Client: A tyrosine sits among acidic and hydrophobic residues on a helix of my target, a Pseudomonas acyl carrier protein. What should a nanobody offer that surface?

The target is: MDNEALRNKLNVMIAEQLGISEQEVSRGYGGYGHTLENLGADEYDIISLLMALSGEFGISISDEDAQTLDTPKAIYEYILKQTKG

The starting nanobody is: QVQLQESGGGLVAAGGSLRLSCAASGNIGLIYLMGWYRQAPGKERELVASISLLGKTYYADSVKGRFTISRDNAKNTVYLAMASLKPEDTAVYYCAASEFDPNIRPTPSDPPYDYWGQGTQVTVSS

Predicted complex (target, then binder):
Amino acid sequence: MDNEALRNKLNVMIAEQLGISEQEVSRGYGGYGHTLENLGADEYDIISLLMALSGEFGISISDEDAQTLDTPKAIYEYILKQTKG
Amino acid sequence: QVQLQESGGGLVAAGGSLRLSCAASGNIGLIYLMGWYRQAPGKERELVASISLLGKTYYADSVKGRFTISRDNAKNTVYLAMASLKPEDTAVYYCAASEFDPNIRPTPSDPPYDYWGQGTQVTVSS
């Protein structure tokens, strides 16, 4: 999966979890003020999303790493690192 | 099946301290919420403190500033550090835990805990 396809897949999964548009998720990659919490996620949403991502990409996300995955950009970069290694 | 085992209870003088531990064992899935409840004779069981997988804590007003909850996710263990103990803290303390279910979002009217320990007695003498 190339980087654009990964980003698009991630955007779909975040949008579905939070009940928002993919366009709204894409604005989170701009970094400013757009944490998952600012996009409307609570802790249940974040844990659900990370479990879904673990299954989808075949990766393991530690609790310590999960605490740092607070933006769509951080999640994208984490998956890229774990799958491109 | 998940089993919860409390330890650390006992007799202590007012103003003293105790530390409770509760370890989960068995066929453990993802433990979302761990917490402590207590029940004094003739009273209903009440939530004392809870802590989520990502570290969000709750404390009952009666224990704020005196009790501290923490957890070690690698060991599936929750701790309750109790300081400045009062005779009113005398109770059986129960550990509770809930597994994360992506299909069932918790609601305030529905108890979230799937598993309960057998309890440990804390007695605070005046």

Consultant: We can compare each variant with the template, meaning the best design so far. All structures and effects here come from computational predictions of the interface, not from measurements. Numbering runs sequentially along each chain rather than by an antibody scheme, and substitutions are always in the binder.

Client: What happens with Tyr32Gly, Leu53Val, Asn103Val and Arg105Ile together?

Consultant: Tyr32 rests on target Glu43 and Ile47, and Leu53 on Ile47 and Asp63. Asn103 grazes target Tyr44, while Arg105 lies against it and forms salt bridges with Asp42 and Asp45. Predicted affinity falls sharply, and no reliable pose emerges. Losing both an aromatic ring and a complementary charge may be responsible.

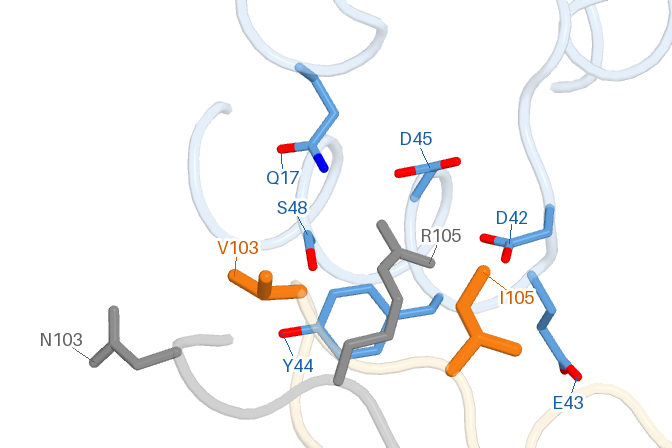
Arg105Ile and Asn103Val overlaid on the template's pose near target Asp42, Tyr44 and Asp45, with old side chains gray, new ones orange and target residues blue. These views use one predicted model apiece and draw its polar contacts as dashes; the text goes by what most predictions agree on, which may be fewer bonds.

Client: And Leu30Met, Leu53His, Phe100Ile and Pro102Ile?

Consultant: Leu30 touches target Met51, and Leu53 meets Ile47 and Asp63. Phe100 covers target Tyr44, Ile47, Ser48 and Met51, and Pro102's backbone hydrogen-bonds to Tyr44. Predicted binding is much weaker, with the binder's placement uncertain. Isoleucine probably cannot cover what Phe100's ring does, though any of the four could contribute.

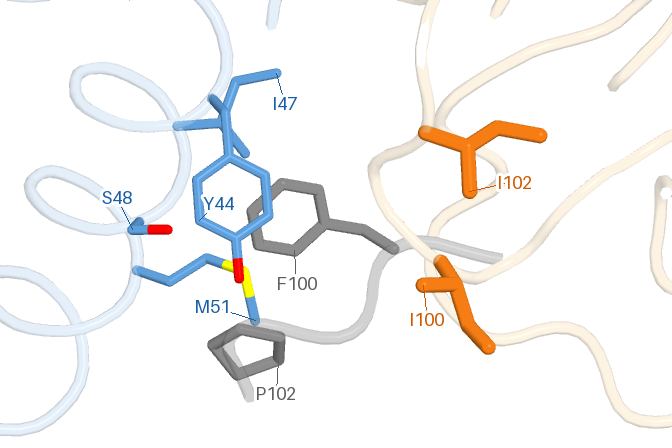
Phe100Ile and Pro102Ile overlaid on the template's pose, with target Tyr44, Ile47, Ser48 and Met51.

Client: What about Tyr32Phe with Leu53Glu?

Consultant: Both original residues lie against target Ile47, with Tyr32 also meeting Glu43 and Leu53 meeting Asp63. Predicted affinity falls steeply, leaving no dependable pose. A glutamate beside target Asp63 plausibly causes repulsion, but the missing tyrosine hydroxyl may also count.

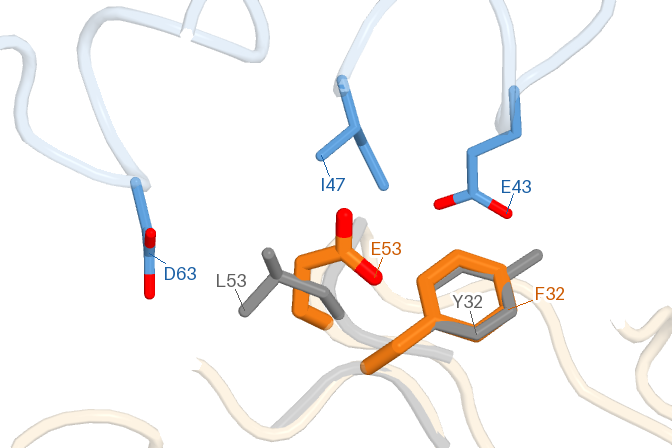
Leu53Glu and Tyr32Phe overlaid on the template's pose, with target Glu43, Ile47 and Asp63.

Client: How do Gly29Gln and Leu54Phe fare?

Consultant: Gly29 has no stable contact. Leu54, in CDR2, sits on target Glu43, Ile46 and Ile47, with a backbone hydrogen bond to Glu43. Predicted binding is much stronger, and this becomes the template. Phe54 loses that bond but extends its packing to target Gln67, while Gln29 touches Met51 and hydrogen-bonds to target Ser54. Binder Leu30 now reaches Leu50 and Ile61, and Ile31's backbone bonds to Asp63 as Asn73's bond there disappears. Broader coverage by both loops likely explains the gain.

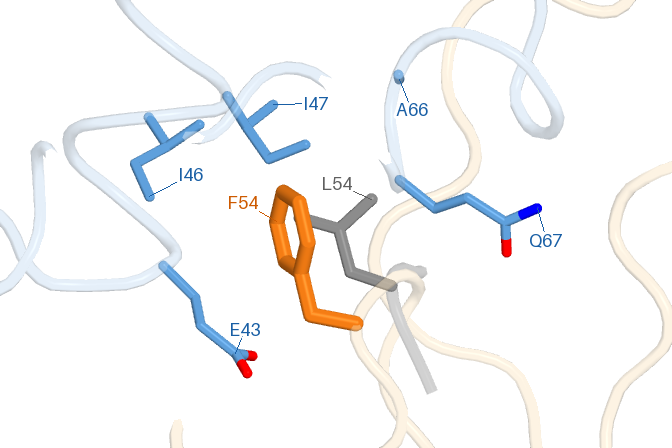
Leu54Phe beside target Glu43, Ile46, Ile47 and Gln67.

Client: What does Pro106Arg do alone?

Consultant: Pro106 leans on target Tyr44. Predicted affinity holds about level, so the template stays. The arginine finds no lasting partner, which suggests the proline's contact is dispensable.

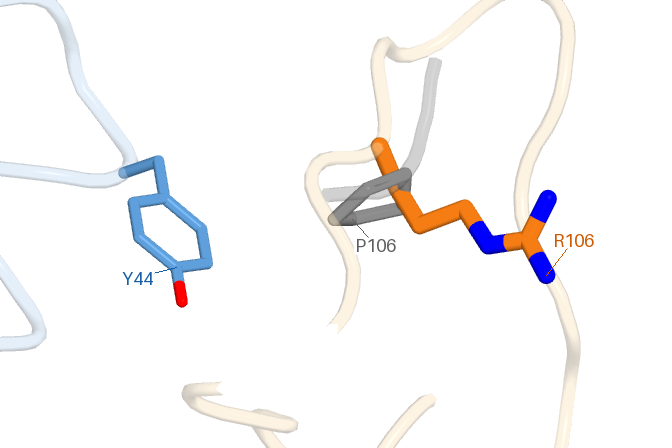
Pro106Arg near target Tyr44.

Client: Suppose Pro106Arg comes with Leu30Phe, Tyr32Trp and Ser109Thr?

Consultant: Leu30 contacts target Leu50, Met51 and Ile61, its backbone bonding to Asp63. Tyr32 meets target Glu43 and Ile47, Pro106 meets Tyr44, and Ser109 has no regular partner. Predicted affinity rises, and all four enter the template. Phe30 adds target Ile47 and Ala66 to its contacts, and Trp32 adds a hydrogen bond to Glu43. Arg106 only brushes the target and Thr109 stays clear, so the larger CDR1 rings are the likeliest contributors, though neither is tested alone.

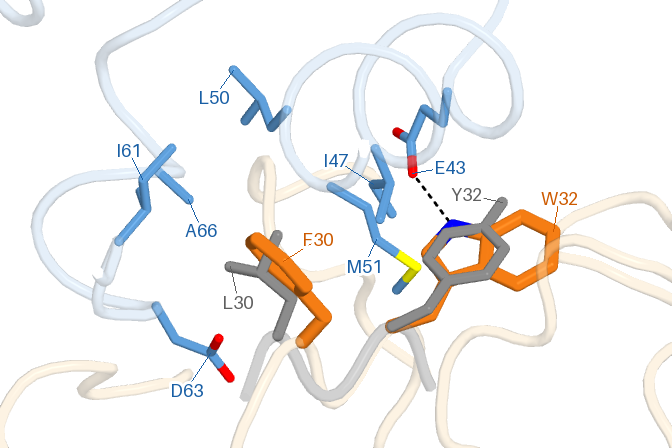
Leu30Phe and Tyr32Trp with target Glu43, Ile47, Leu50, Met51, Ile61 and Ala66.

Client: How about Leu53Val with Lys56Arg?

Consultant: In this template Leu53 rests on target Asp63, and Lys56 forms a salt bridge with target Glu37. Predicted binding is far weaker. Both contacts survive, however, and although binder Pro102 loses target Met51, the contacts do not explain so large a drop.

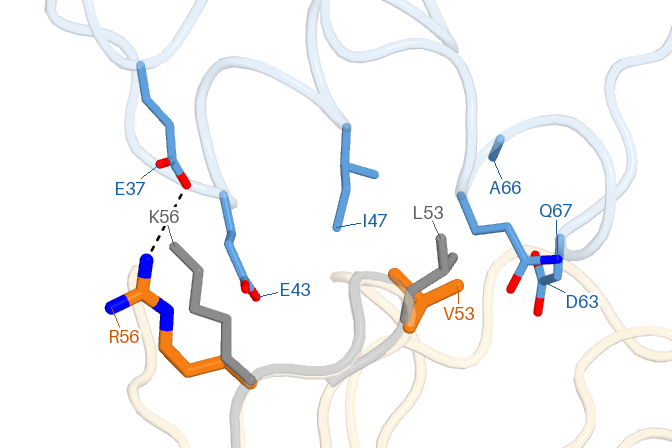
Leu53Val and Lys56Arg with target Glu37, Ile47 and Asp63.

Client: And Phe54Leu with Phe100Tyr?

Consultant: Phe54 covers target Glu43, Ile46, Ile47 and Gln67, while Phe100 covers Tyr44, Ile47, Ser48 and Met51. Predicted affinity falls a long way. Both replacements keep those partners, and Tyr100 even hydrogen-bonds to Ser48. But binder Trp32 loses its bond to Glu43, Phe30 leaves Ala66 and Pro102 leaves Met51, suggesting a looser fit overall.

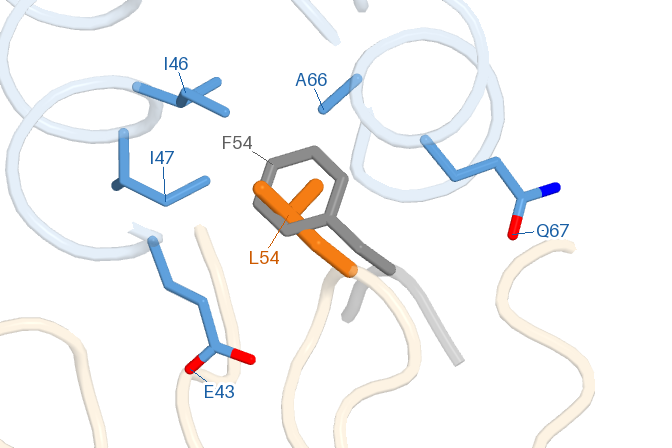
Phe54Leu beside target Glu43, Ile46, Ile47 and Gln67.

Client: What comes of Phe30Lys and Phe54Asn?

Consultant: Phe30 spans target Ile47, Leu50, Met51, Ile61 and Ala66, and Phe54 covers the neighboring patch around Ile46. Predicted binding becomes much weaker, and the complex has no trustworthy arrangement. Charged or polar side chains are costly to bury against hydrocarbon, which probably accounts for it.

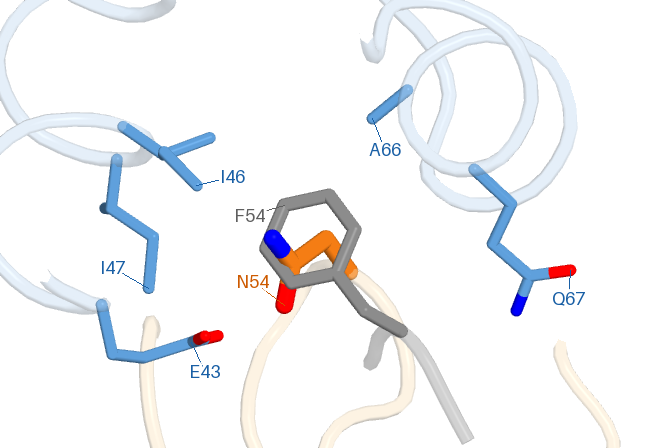
Phe54Asn with target Glu43, Ile46, Ile47 and Gln67.

Client: What about Phe54Trp by itself?

Consultant: Phe54 lies against target Glu43, Ile46, Ile47 and Gln67. With tryptophan, predicted affinity falls markedly. The new ring keeps those contacts, reaches target Ala66 and hydrogen-bonds to its backbone, while binder Pro102 loses Met51. Perhaps the extra bulk shifts the binder; added contacts do not guarantee a better fit.

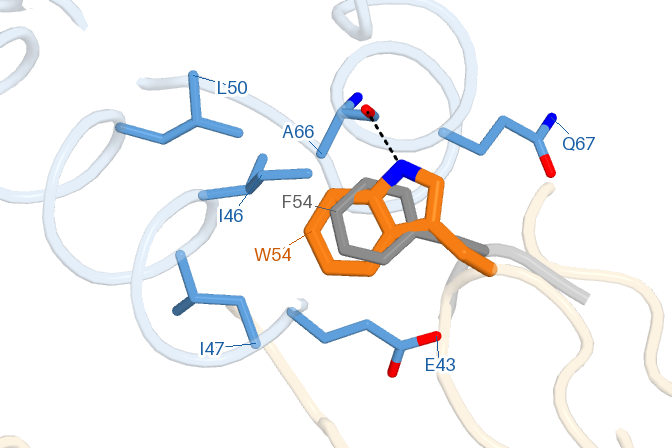
Phe54Trp among target Glu43, Ile46, Ile47, Ala66 and Gln67.

Client: What does Ile104Arg change?

Consultant: Ile104 only skims target Tyr44. Predicted affinity is essentially unchanged, and the template stands. Arginine skims it too, apparently too peripheral to benefit from the target's negative charge.

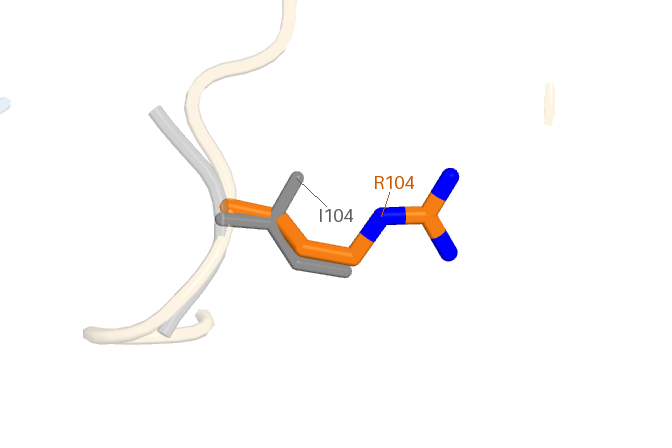
Ile104Arg, with no target residue near enough to show.

Client: And Ser52Asp with Leu53Asn?

Consultant: Ser52 hydrogen-bonds to target Glu43, and Leu53 rests on Asp63. Predicted binding is far weaker, with no convincing pose. Aspartate would replace a hydrogen-bond donor with a negative charge facing Glu43, a likely penalty, and asparagine removes hydrophobic surface as well.

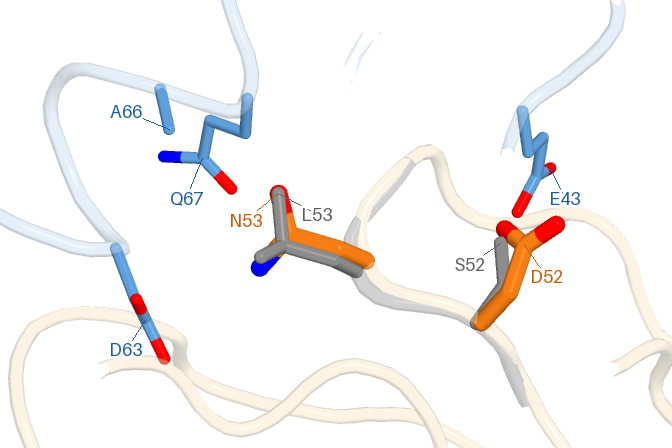
Leu53Asn and Ser52Asp overlaid on the template's pose, with target Glu43 and Asp63.

Client: How does the combination of Phe30Leu, Trp32Tyr, Phe54Leu and Ile104Val fare?

Consultant: Phe30, Trp32 and Phe54 surround target Ile47, with Trp32 bonded to Glu43, and Ile104 grazes Tyr44. Predicted affinity falls heavily. Leu30 holds no stable contact, and Leu54 regains its backbone bond to target Glu43 but misses Gln67. Tyr32 and Val104 keep their predecessors' contacts, so reduced packing at 30 and 54 seems the likelier cause.

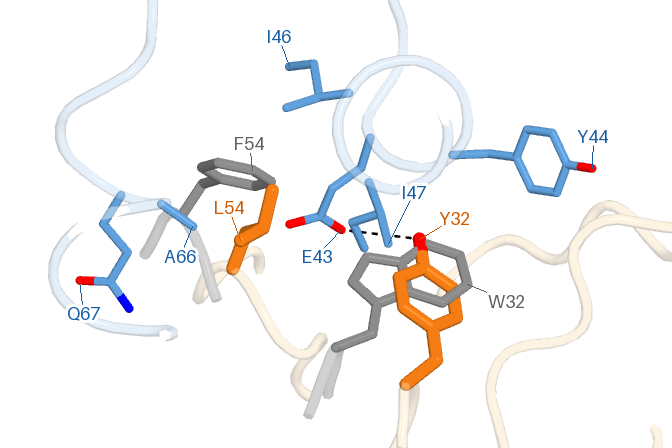
Phe54Leu and Trp32Tyr with target Glu43, Tyr44, Ile46, Ile47 and Gln67.

Client: What about Pro111Leu?

Consultant: Pro111, in CDR3, has no consistent contact with the target. Predicted binding is stronger, and the template takes this substitution. Leu111 also stays off the target, but binder Trp32 now touches Tyr44, and framework Arg71 forms a salt bridge with Asp63. That bridge also appears in variants with no gain, so it is an insufficient explanation. Replacing the rigid proline may help indirectly by letting the loop settle differently.

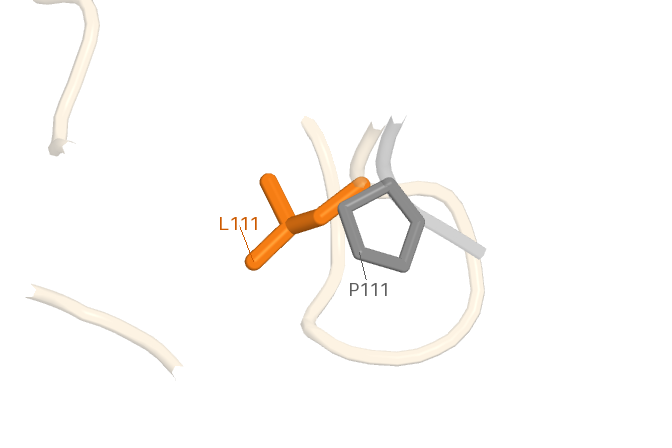
Pro111Leu, with no target residue within drawing range.

Client: And Ile31Leu, Phe54Tyr, Phe100Tyr and Arg106Ile?

Consultant: Ile31's backbone bonds to target Asp63, Phe54 and Phe100 flank Ile47, and Arg106 brushes Tyr44. Predicted affinity falls substantially. Leu31 keeps the backbone bond, and Ile106 loses touch. Tyr54 hydrogen-bonds to target Ala66's backbone and Tyr100 to Ser48, yet binder Trp32 loses its Glu43 bond and Pro102 leaves Met51. The hydroxyls may disturb a close fit, though no single substitution can be blamed.

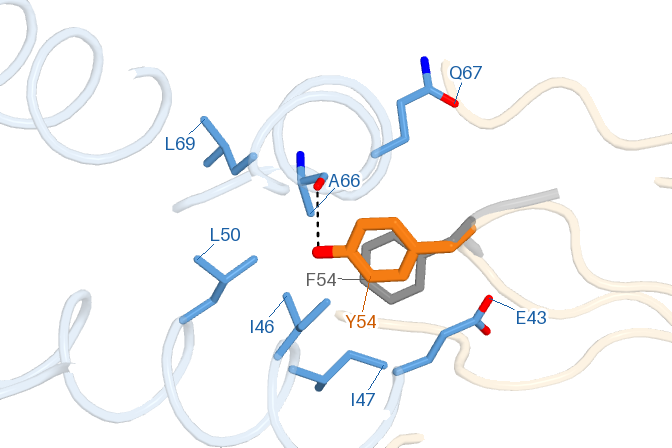
Phe54Tyr with target Glu43, Ile46, Ile47, Ala66 and Gln67.

Client: What does Phe54Leu do on its own?

Consultant: Phe54 still covers target Glu43, Ile46, Ile47 and Gln67. Predicted binding is much weaker. Leucine reaches only the first two, binder Phe30 loses Ile47 and Ala66, and Trp32 loses its Glu43 bond. This isolates position 54, where phenylalanine seems to fill the space while keeping CDR1 seated.

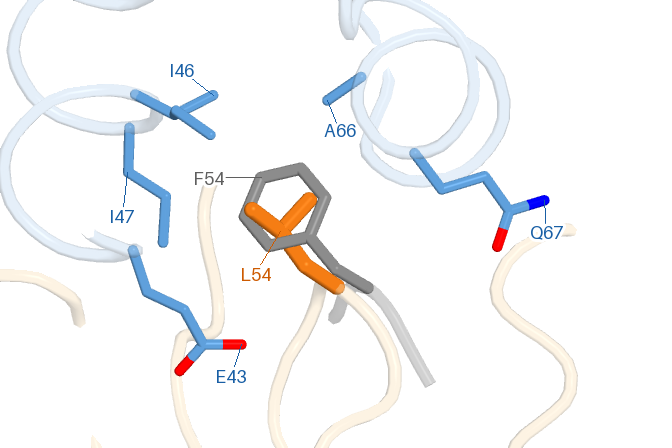
Phe54Leu against target Glu43, Ile46, Ile47 and Gln67.

Client: And Ile28His?

Consultant: Ile28 makes glancing contact with target Asp63. Predicted affinity hardly moves, so the template is retained. His28 hydrogen-bonds to Asp63, but Phe30's backbone stops doing so, which may amount to an even trade.

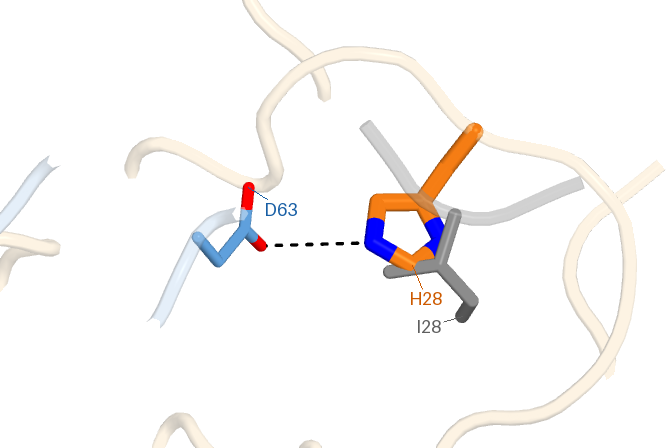
Ile28His beside target Asp63.

Client: Which design comes out best, and what does this target want?

Consultant: The best carries Gly29Gln, Leu30Phe, Tyr32Trp, Leu54Phe, Pro106Arg, Ser109Thr and Pro111Leu. Its interface is modelled confidently, and its predicted binding is much stronger than the starting nanobody's.

Its sequence is: QVQLQESGGGLVAAGGSLRLSCAASGNIQFIWLMGWYRQAPGKERELVASISLFGKTYYADSVKGRFTISRDNAKNTVYLAMASLKPEDTAVYYCAASEFDPNIRRTPTDLPYDYWGQGTQVTVSS

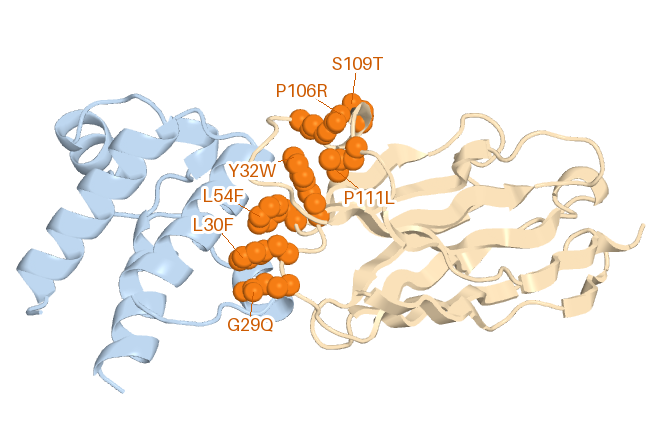
The final complex, with the target pale blue, the binder pale orange and side chains that differ from the start as orange spheres.

Consultant: The predictions favor aromatic side chains surrounding target Ile47. Binder Phe30 covers the Leu50, Met51 and Ile61 patch, Phe100 spans Tyr44 to Met51, and Trp32 combines packing with a hydrogen bond to Glu43. The clearest preference is phenylalanine at 54, over target Ile46, where both smaller leucine and larger tryptophan sharply weaken predicted binding.

Around that core, they favor donors and positive charges that reach the target's acids: binder Ser52 for Glu43, Arg105 for Asp42 and Asp45, and Arg71 and the CDR1 backbone for Asp63. Leucine at 111 is preferred to proline, and Leu53 is worth keeping, although it changes only alongside other residues.

On the same predictions, avoid acidic residues at binder positions 52 and 53, polar replacements at 30 and 54, and tyrosine at 100, though that evidence comes from combined substitutions. Arginines at the peripheral positions 104 and 106 bring no predicted gain alone, and an extra hydrogen bond is not worth disturbing the aromatic core.